Nanobody replacements against ribonuclease VapC

The target is ribonuclease VapC from Betaproteobacteria, possibly a single domain of the protein. The binder is a nanobody of 113 residues.

Target sequence: MGTSGKRPPSPRTRKTTAVARLWGGLRDGDLVVVDAAPLIYLLDDHPEFAPAFVGLFDLQADGKVQIAISTIAMAEVLAGPFKHGKDVLAKRYEKELANFEVVPVSQEIAVTAARLRASTGLRLPDAIQAATTLEVGAVALVTHDRDFSRLAGLRVILGEPGQHEARN

Starting nanobody: EVQLVESGGGVVQPGGSLRLSCVASRITIRRRAMAWYRQTPGNQRDWLATITGIGVAKYADSVKGRFTVSRDNAKNTVYLQMNSLRPEDTALYYCRDVRDDYWGQGTLVTVSS

The two are predicted to dock like this:
């Protein structure tokens, strides 16, 4: 962890162990799990909400951070295009989602989700998202749903609002 | 105190191979994403590879195809196999626990002819 990502000038000797802070307070090399809503906003180019999350996806495209998504999130993203008979759009979205690490709901994730649901009352899809985040060892879950923020031991990033993002 | 201890660095000729190890103590690496970085004098640490808690690996373009990250949870150890080494791979190599931001002190790799 660094308090700063300073480079010493040449020719002076410098020491830095810091990795720069990026969108959402993330660092180069971090891993996050992303919920369905930010994915939908990105893919649909949602005029109001996509701007809060686009910085993350730019970092992923630049190879600075890694994004994992649950197969549950994939199902939620694709349901809209399929419901409206837009198979070509659904196939395009599926291809774009495959650029992320797609995580199946394993037995271990299912068991962790069951524990989270029992202790917190989260709906099962939300519990699976939280469990996926924990099981892959991600630094945070990126979501637009404030209900995740009440989970102890799970860092949640709600996007970068206009002026400042609350850190917690 | 949590410690990550890297080892396996050394001097090697171009085209050679090294295998780095990172042994964790006072934490289990199970369910943790673990990553490798390197640093040259005067530069920030560069991310090289991450292996997720479920064993999936991703690589920076600069090392893809030459470096392989792996994990052995029973030994609480993460590895970096480095093949086809080049002089520009000369650096101090660090292991990191991504979730809690623990770092090792590094192991030096020197590639020289």
């Amino acid at each position: 962890m660094g308090t700063s990502g300073k480079r010493p000038p040449s020719p002076r000797t410098r020491k830095t162990t810091a990795v720069a802070r990026l969108w959402g307070g993330l660092r180069d090399g971090d891993l996050v799990v992303v919920d369905a809503a930010p994915l939908i906003y990105l893919l649909d180019d949602h005029p109001e909400f996509a701007p809060a999350f686009v910085g993350l996806f730019d970092l992923q495209a630049d190879g600075k951070v890694q994004i994992a998504i649950s197969t549950i999130a994939m199902a939620e993203v694709l349901a809209g295009p399929f419901k409206h008979g837009k198979d070509v759009l659904a196939k395009r979205y599926e291809k774009e989602l495959a650029n992320f690490e797609v995580v199946p709901v394993s037995q271990e994730i299912a068991v962790t989700a069951a524990r989270l649901r029992a202790s917190t009352g989260l709906r099962l899809p939300d519990a699976i998202q939280a469990a996926t985040t924990l099981e892959v060892g991600a630094v945070a879950l990126v979501t637009h749903d404030r209900d995740f923020s009440r989970l102890a031991g799970l860092r949640v990033i709600l996007g970068e609002p206009g002026q400042h993002e609350a850190r917690n | 105190e949590v410690q990550l201890v890297e080892s396996g660095g050394g001097v090697v000729q171009p085209g050679g191979s090294l295998r780095l190890s990172c042994v964790a103590s006072r934490i289990t690496i199970r369910r943790r994403a673990m990553a490798w970085y390197r640093q040259t004098p005067g530069n920030q640490r560069d991310w090289l590879a991450t292996i997720t808690g479920i064993g999936v690996a991703k690589y920076a373009d600069s090392v893809k195809g030459r470096f392989t990250v792996s994990r052995d949870n029973a030994k609480n150890t993460v590895y970096l196999q480095m093949n086809s080494l080049r002089p520009e791979d000369t650096a101090l190599y660090y292991c990191r626990d991504v979730r809690d931001d623990y770092w090792g002190q590094g192991t030096l790799v020197t590639v020289s002819s």

The site spans the target's loop residues R27 to D30, strand residues L31, Q66, E101 and V103, and a helix ending in E135 and V136, followed by G137. Numbering runs sequentially along each chain, with no antibody scheme. All structures and binding outcomes here are computed rather than measured. Each variant is made from the best design so far and compared with it.

1. Q: G53Y replaces a CDR2 glycine whose backbone hydrogen-bonds to the backbone of target V136. Where does this variant stand in predicted binding? A: Behind the starting design. No reliable binding arrangement emerges. A backbone bond needs a close approach, which may leave no room for a tyrosine ring.

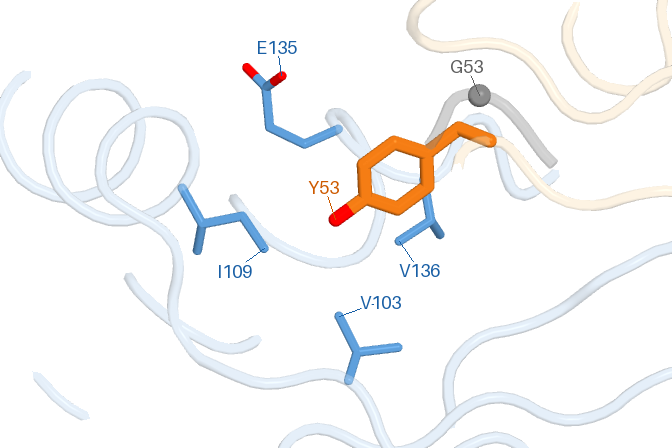
G53Y near target E135 and V136, with the old side chain gray, the new one orange and target residues blue, as in every close-up. Only one of the repeated predictions is pictured each time, with dashes for its possible hydrogen bonds; a bond that most other predictions lack is treated as absent in the text.

2. Q: G53L puts an aliphatic side chain on the same glycine beside target V136. Will it let the binder engage more strongly? A: No, less strongly, by prediction. The binder's placement is again uncertain. Leucine might seem a good partner for valine, but its bulk probably outweighs any hydrophobic benefit.

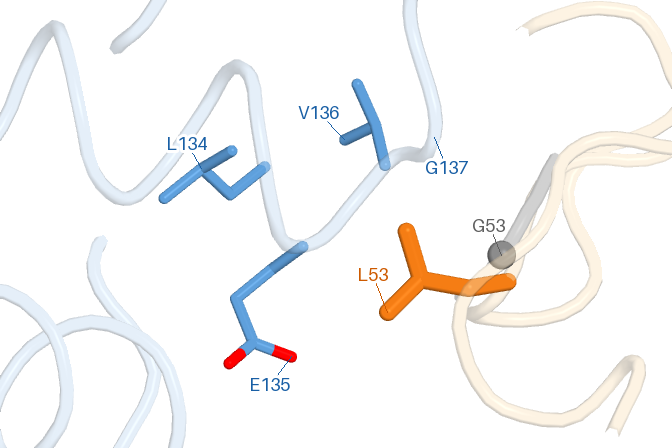
G53L, laid onto the earlier design's pose, near target L134 to G137.

3. Q: In CDR2, T52 rests against target L31, and I54 against target V103 and V136. Briefly, what does T52V/I54V do to binding? A: It is predicted to impair it. The model cannot place the binder with confidence. Position 52 loses a hydroxyl and position 54 loses some hydrophobic reach, and either could be responsible.

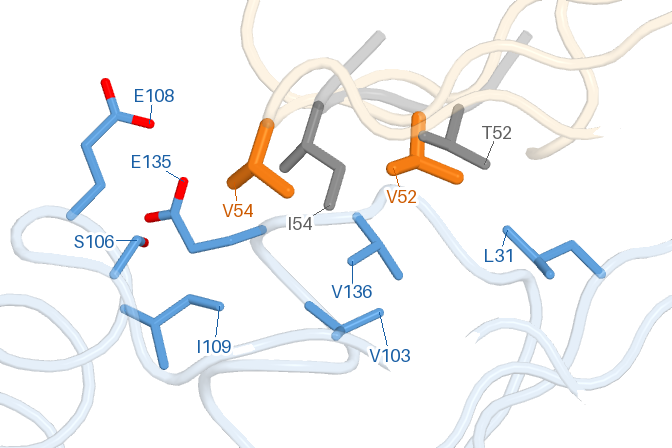
T52V/I54V near target L31, V103 and V136.

4. Q: G53S adds a small polar side chain where the binder meets the backbone of target V136. How does this variant rank? A: Behind the starting design in predicted binding, with no dependable docking. Since even serine fares worse, the space may be very tight, or the loop may need a backbone conformation that only glycine adopts easily.

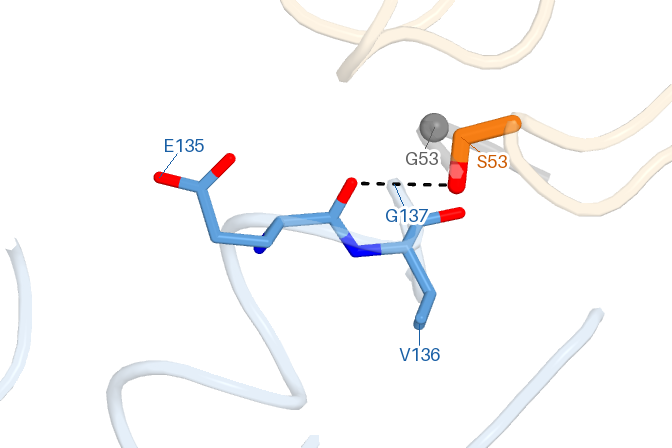
G53S near target E135, V136 and G137.

5. Q: R30L/G53S changes a CDR1 arginine that forms a salt bridge with target E108, along with the glycine bonded to target V136. Will the binder hold more strongly? A: No, the modelled binding is weaker and the arrangement uncertain. Leucine cannot form the salt bridge, but G53S is already unfavorable alone, so the effect of R30L is unknown.

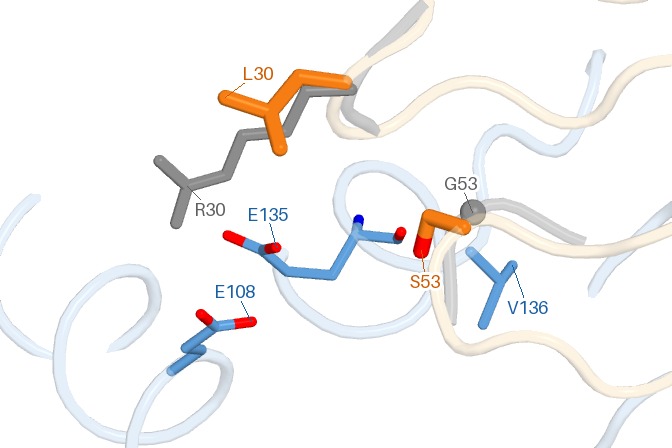
R30L/G53S, laid onto the earlier design's pose, near target E108, E135 and V136.

6. Q: G53R brings a long, positive side chain to the glycine bonded to target V136, near the acidic E135. What is the effect on binding? A: A large predicted impairment. No trustworthy complex emerges. Any charge attraction apparently fails to make up for losing glycine's compactness or flexibility.

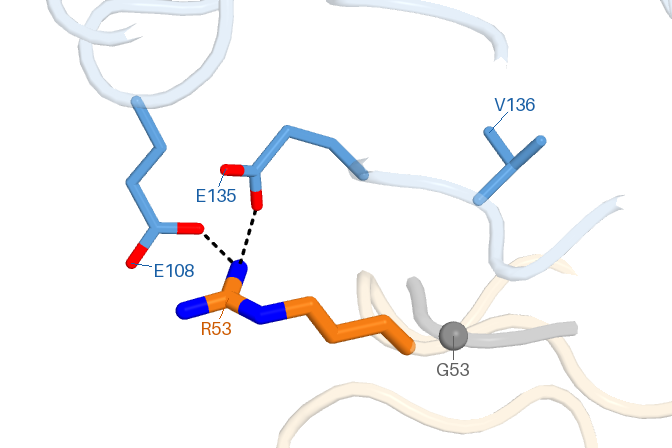
G53R near target E108, E135 and V136.

7. Q: T52S/I54L changes the CDR2 threonine against target L31 and the isoleucine against target V103 and V136. Where does this variant stand? A: Far ahead of the starting design in predicted binding, so both replacements are carried forward. S52 hydrogen-bonds to target E101, while L54 keeps the contact with both valines. The binder shifts: its W47 meets target Q66, its V98 meets target D30, and its K58 bonds to the backbone of target N99, while its A33 no longer nestles against target G137. Both new side chains lack branching next to the backbone, which may help the loop settle, but neither can be credited alone.

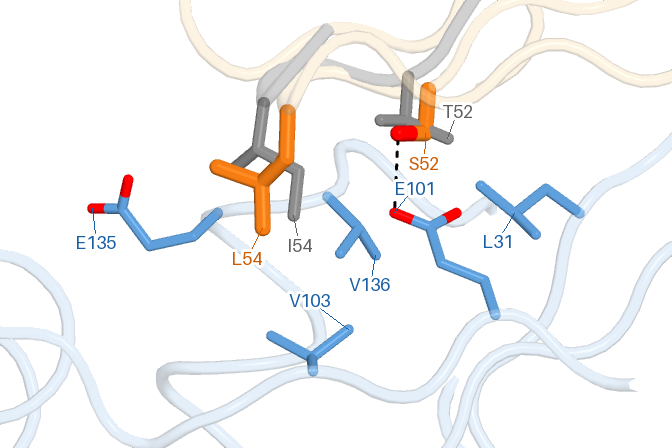
T52S/I54L near target L31, E101, V103 and V136.

8. Q: A33V enlarges a CDR1 alanine that now shares a backbone hydrogen bond with target G137. Will it strengthen binding? A: No, the computed binding is much weaker. V33 presses against target L31 and G137, and the binder moves. It gains contacts with target L134, E135 and the D28 backbone, but framework Y37 loses its own bond to that backbone, and framework W47 leaves target G29 and Q66. The extra bulk probably levers the framework out of position.

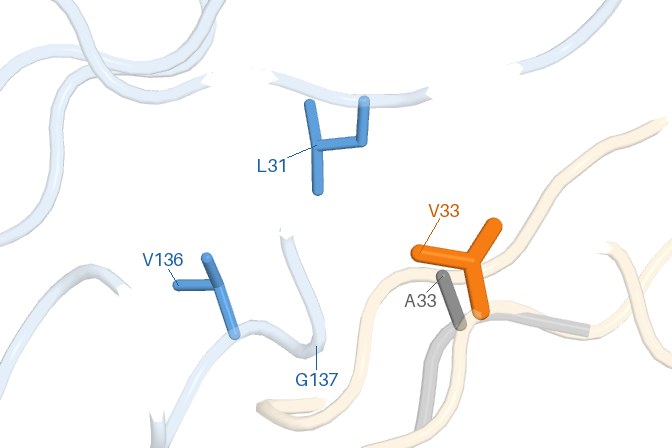
A33V near target L31, V136 and G137.

9. Q: In CDR1, R31 hydrogen-bonds to target T112 and lies along target E135, forming a salt bridge with it. Briefly, R31K and binding? A: It is predicted to improve it, and K31 is carried forward. With a shift in pose, the lysine gives up T112, stays against E135 and forms salt bridges with both E135 and target E108. Its compact charged tip may fit better between these acidic residues.

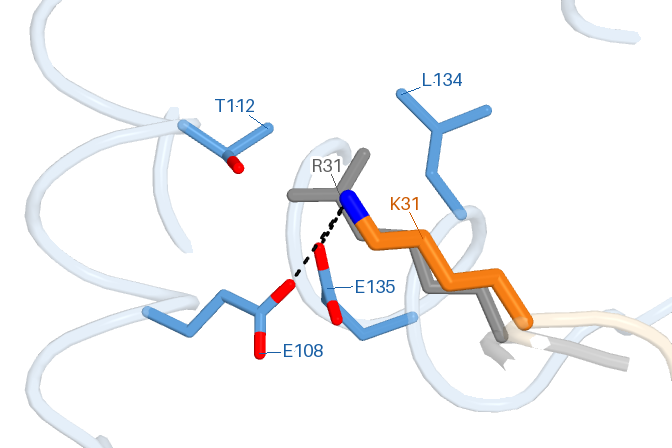
R31K near target E108, T112, L134 and E135.

10. Q: L54I/R99Q changes the CDR2 leucine against target V103, E135 and V136, and a CDR3 arginine that only grazes target G137 to V139. How does this variant compare? A: It falls far behind the best design so far in predicted binding. The pose shifts, I54 keeps the valines but loses E135, and Q99 remains peripheral. These modest contact changes do not explain so large a drop. Leucine's shape may matter, but so may the lost positive charge.

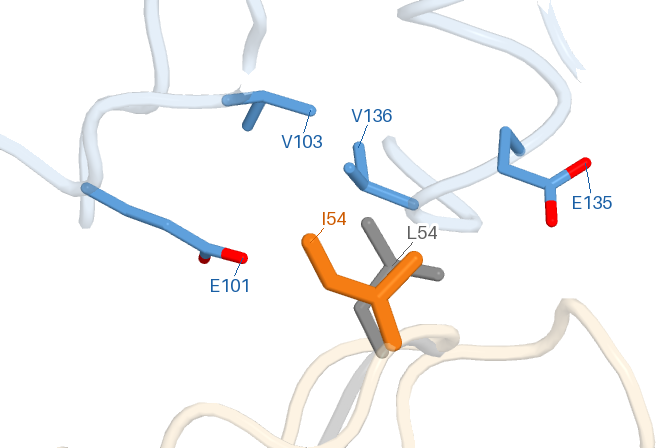
L54I near target E101, V103, E135 and V136.

11. Q: K58H replaces a CDR2 lysine that lies against target Q66 and hydrogen-bonds to the backbone of target N99. Will the binder engage more strongly? A: Yes, more strongly in the prediction, and H58 is carried forward. The histidine stays against Q66 and trades the N99 bond for hydrogen bonds to target Q66 and E101. As the pose adjusts, framework W103 gains contact with target V19. A rigid ring with two nitrogens seems well suited to bridging these polar side chains.

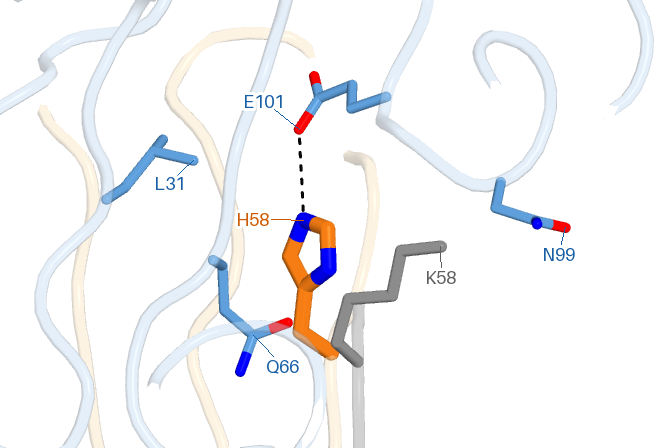
K58H near target L31, Q66, N99 and E101.

12. Q: H58T shortens the binder residue that now links target Q66 and E101. What does it do to binding? A: It impairs the modelled binding, so H58 stays. In a shifted pose, threonine still touches and hydrogen-bonds to Q66 but no longer bonds to E101. This suggests that reaching both partners is part of histidine's advantage.

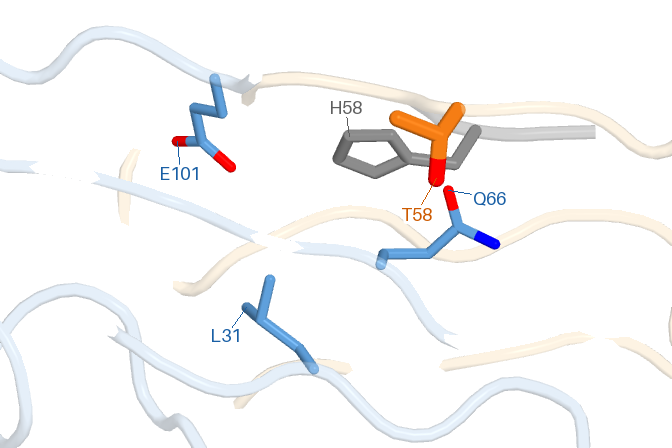
H58T near target L31, Q66 and E101.

13. Q: A33D puts an acid in place of the CDR1 alanine, which at this stage only brushes target L31, V136 and G137. Where does this variant stand? A: Far behind the best design so far in predicted binding, and without a credible docking. As with valine, the larger side chain may not fit, and a charge in these largely nonpolar surroundings would add a further cost.

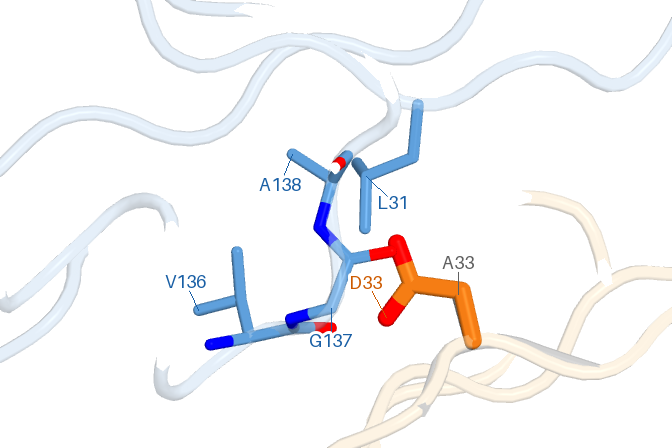
A33D, laid onto the earlier design's pose, near target L31, V136, G137 and A138.

14. Q: S52A/R96K changes the CDR2 serine bonded to target E101 and a CDR3 arginine that forms a salt bridge with target D30 while lying near the like-charged target R27. Will binding be stronger? A: No, it is expected to be far weaker. The binder's position becomes uncertain. Alanine cannot make serine's hydrogen bond, and lysine may meet D30 less well, but the two effects cannot be separated.

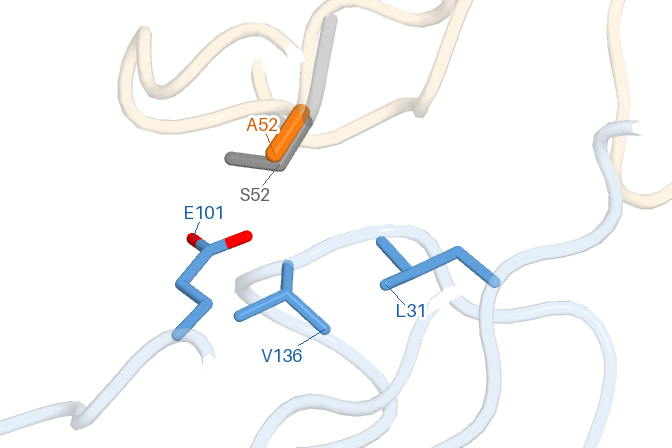
S52A, laid onto the earlier design's pose, near target L31, E101 and V136.

15. Q: Binder L54 covers target V103 and V136, and D101 in the binder's CDR3 forms a salt bridge with target R27. Briefly, L54E/D101W and binding? A: The pair is predicted to impair it greatly, and the model finds no reliable placement. One replacement sets a charge against a hydrophobic patch, and the other removes the acid that pairs with R27. Either could account for the drop.

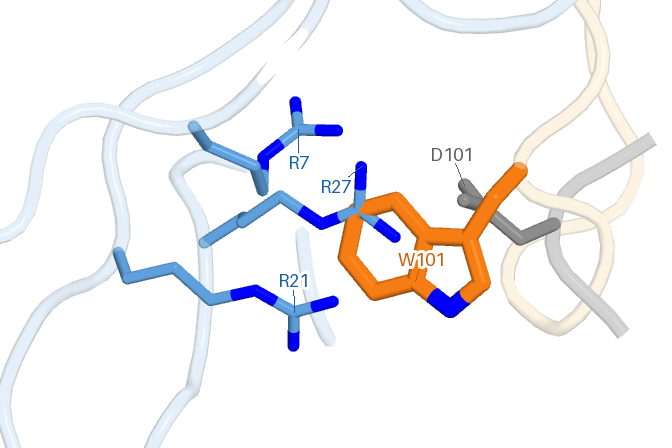
D101W, laid onto the earlier design's pose, near target R7, R21 and R27.

16. Q: G53L/V56T changes the glycine bonded to target V136 and a CDR2 valine resting against target E101. How does this variant rank? A: Far behind the best design so far in predicted binding, with the arrangement left in doubt. G53L is unfavorable alone in the starting design and plausibly contributes here, so little can be concluded about the more polar T56.

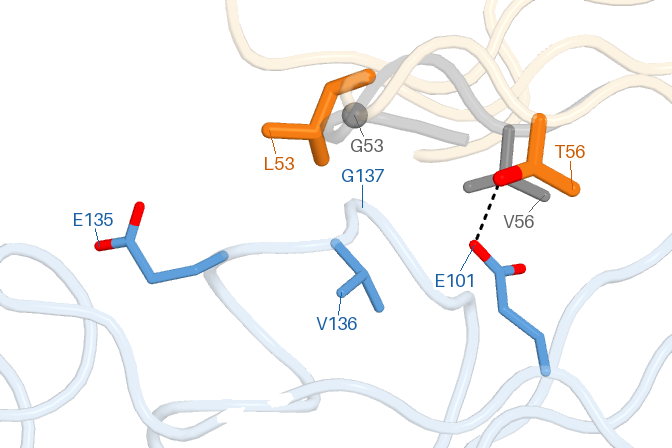
G53L/V56T, laid onto the earlier design's pose, near target E101, E135, V136 and G137.

The best design overall is R31K/T52S/I54L/K58H. It is predicted to bind far better than the starting nanobody, and its modelled interface is confident.

Final nanobody: EVQLVESGGGVVQPGGSLRLSCVASRITIRKRAMAWYRQTPGNQRDWLATISGLGVAHYADSVKGRFTVSRDNAKNTVYLQMNSLRPEDTALYYCRDVRDDYWGQGTLVTVSS

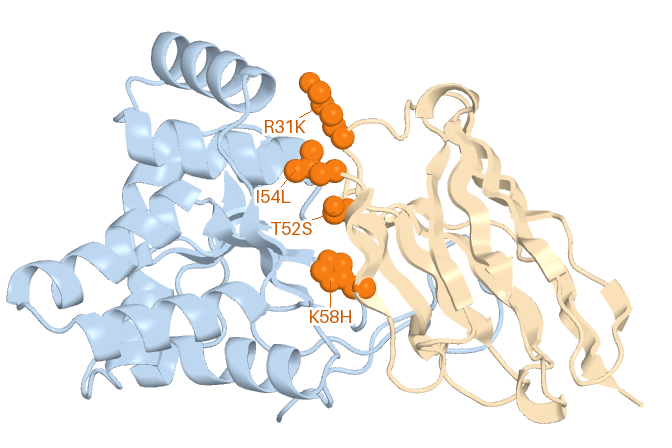
The whole final complex, with the target pale blue, the binder pale orange and the side chains that differ from the start as orange spheres.

What does this target want from a binder? The predictions favor a closely fitted CDR2, with glycine at 53 against the backbone of target V136 and histidine at 58 bridging target Q66 and E101. They also favor a small hydroxyl side chain, serine, at 52 for target E101, together with hydrophobic leucine at 54 over target V103 and V136, though the evidence supports these two only as a pair. In CDR1 they favor alanine at 33 and lysine at 31, whose salt bridge to target E135 persists in the final model while the one to E108 does not.

The rest of the modelled interface rests on residues never tested alone. In CDR3, R96 and D101 complement the charges of target D30 and R27, and V98 lies against D30. In CDR2, T50 bonds to the backbone of target G29 and V56 touches target E101. Framework Y37, R45, W47 and W103 meet the target around A18, V19, D28 and G29.

The predictions argue against adding a side chain at 53, adding bulk or an acid at 33, and shortening 58 so that it misses target E101. More tentatively, since these changes come only in pairs, they discourage removing the hydroxyl at 52, putting a charge at 54, and disturbing the CDR3 salt bridges.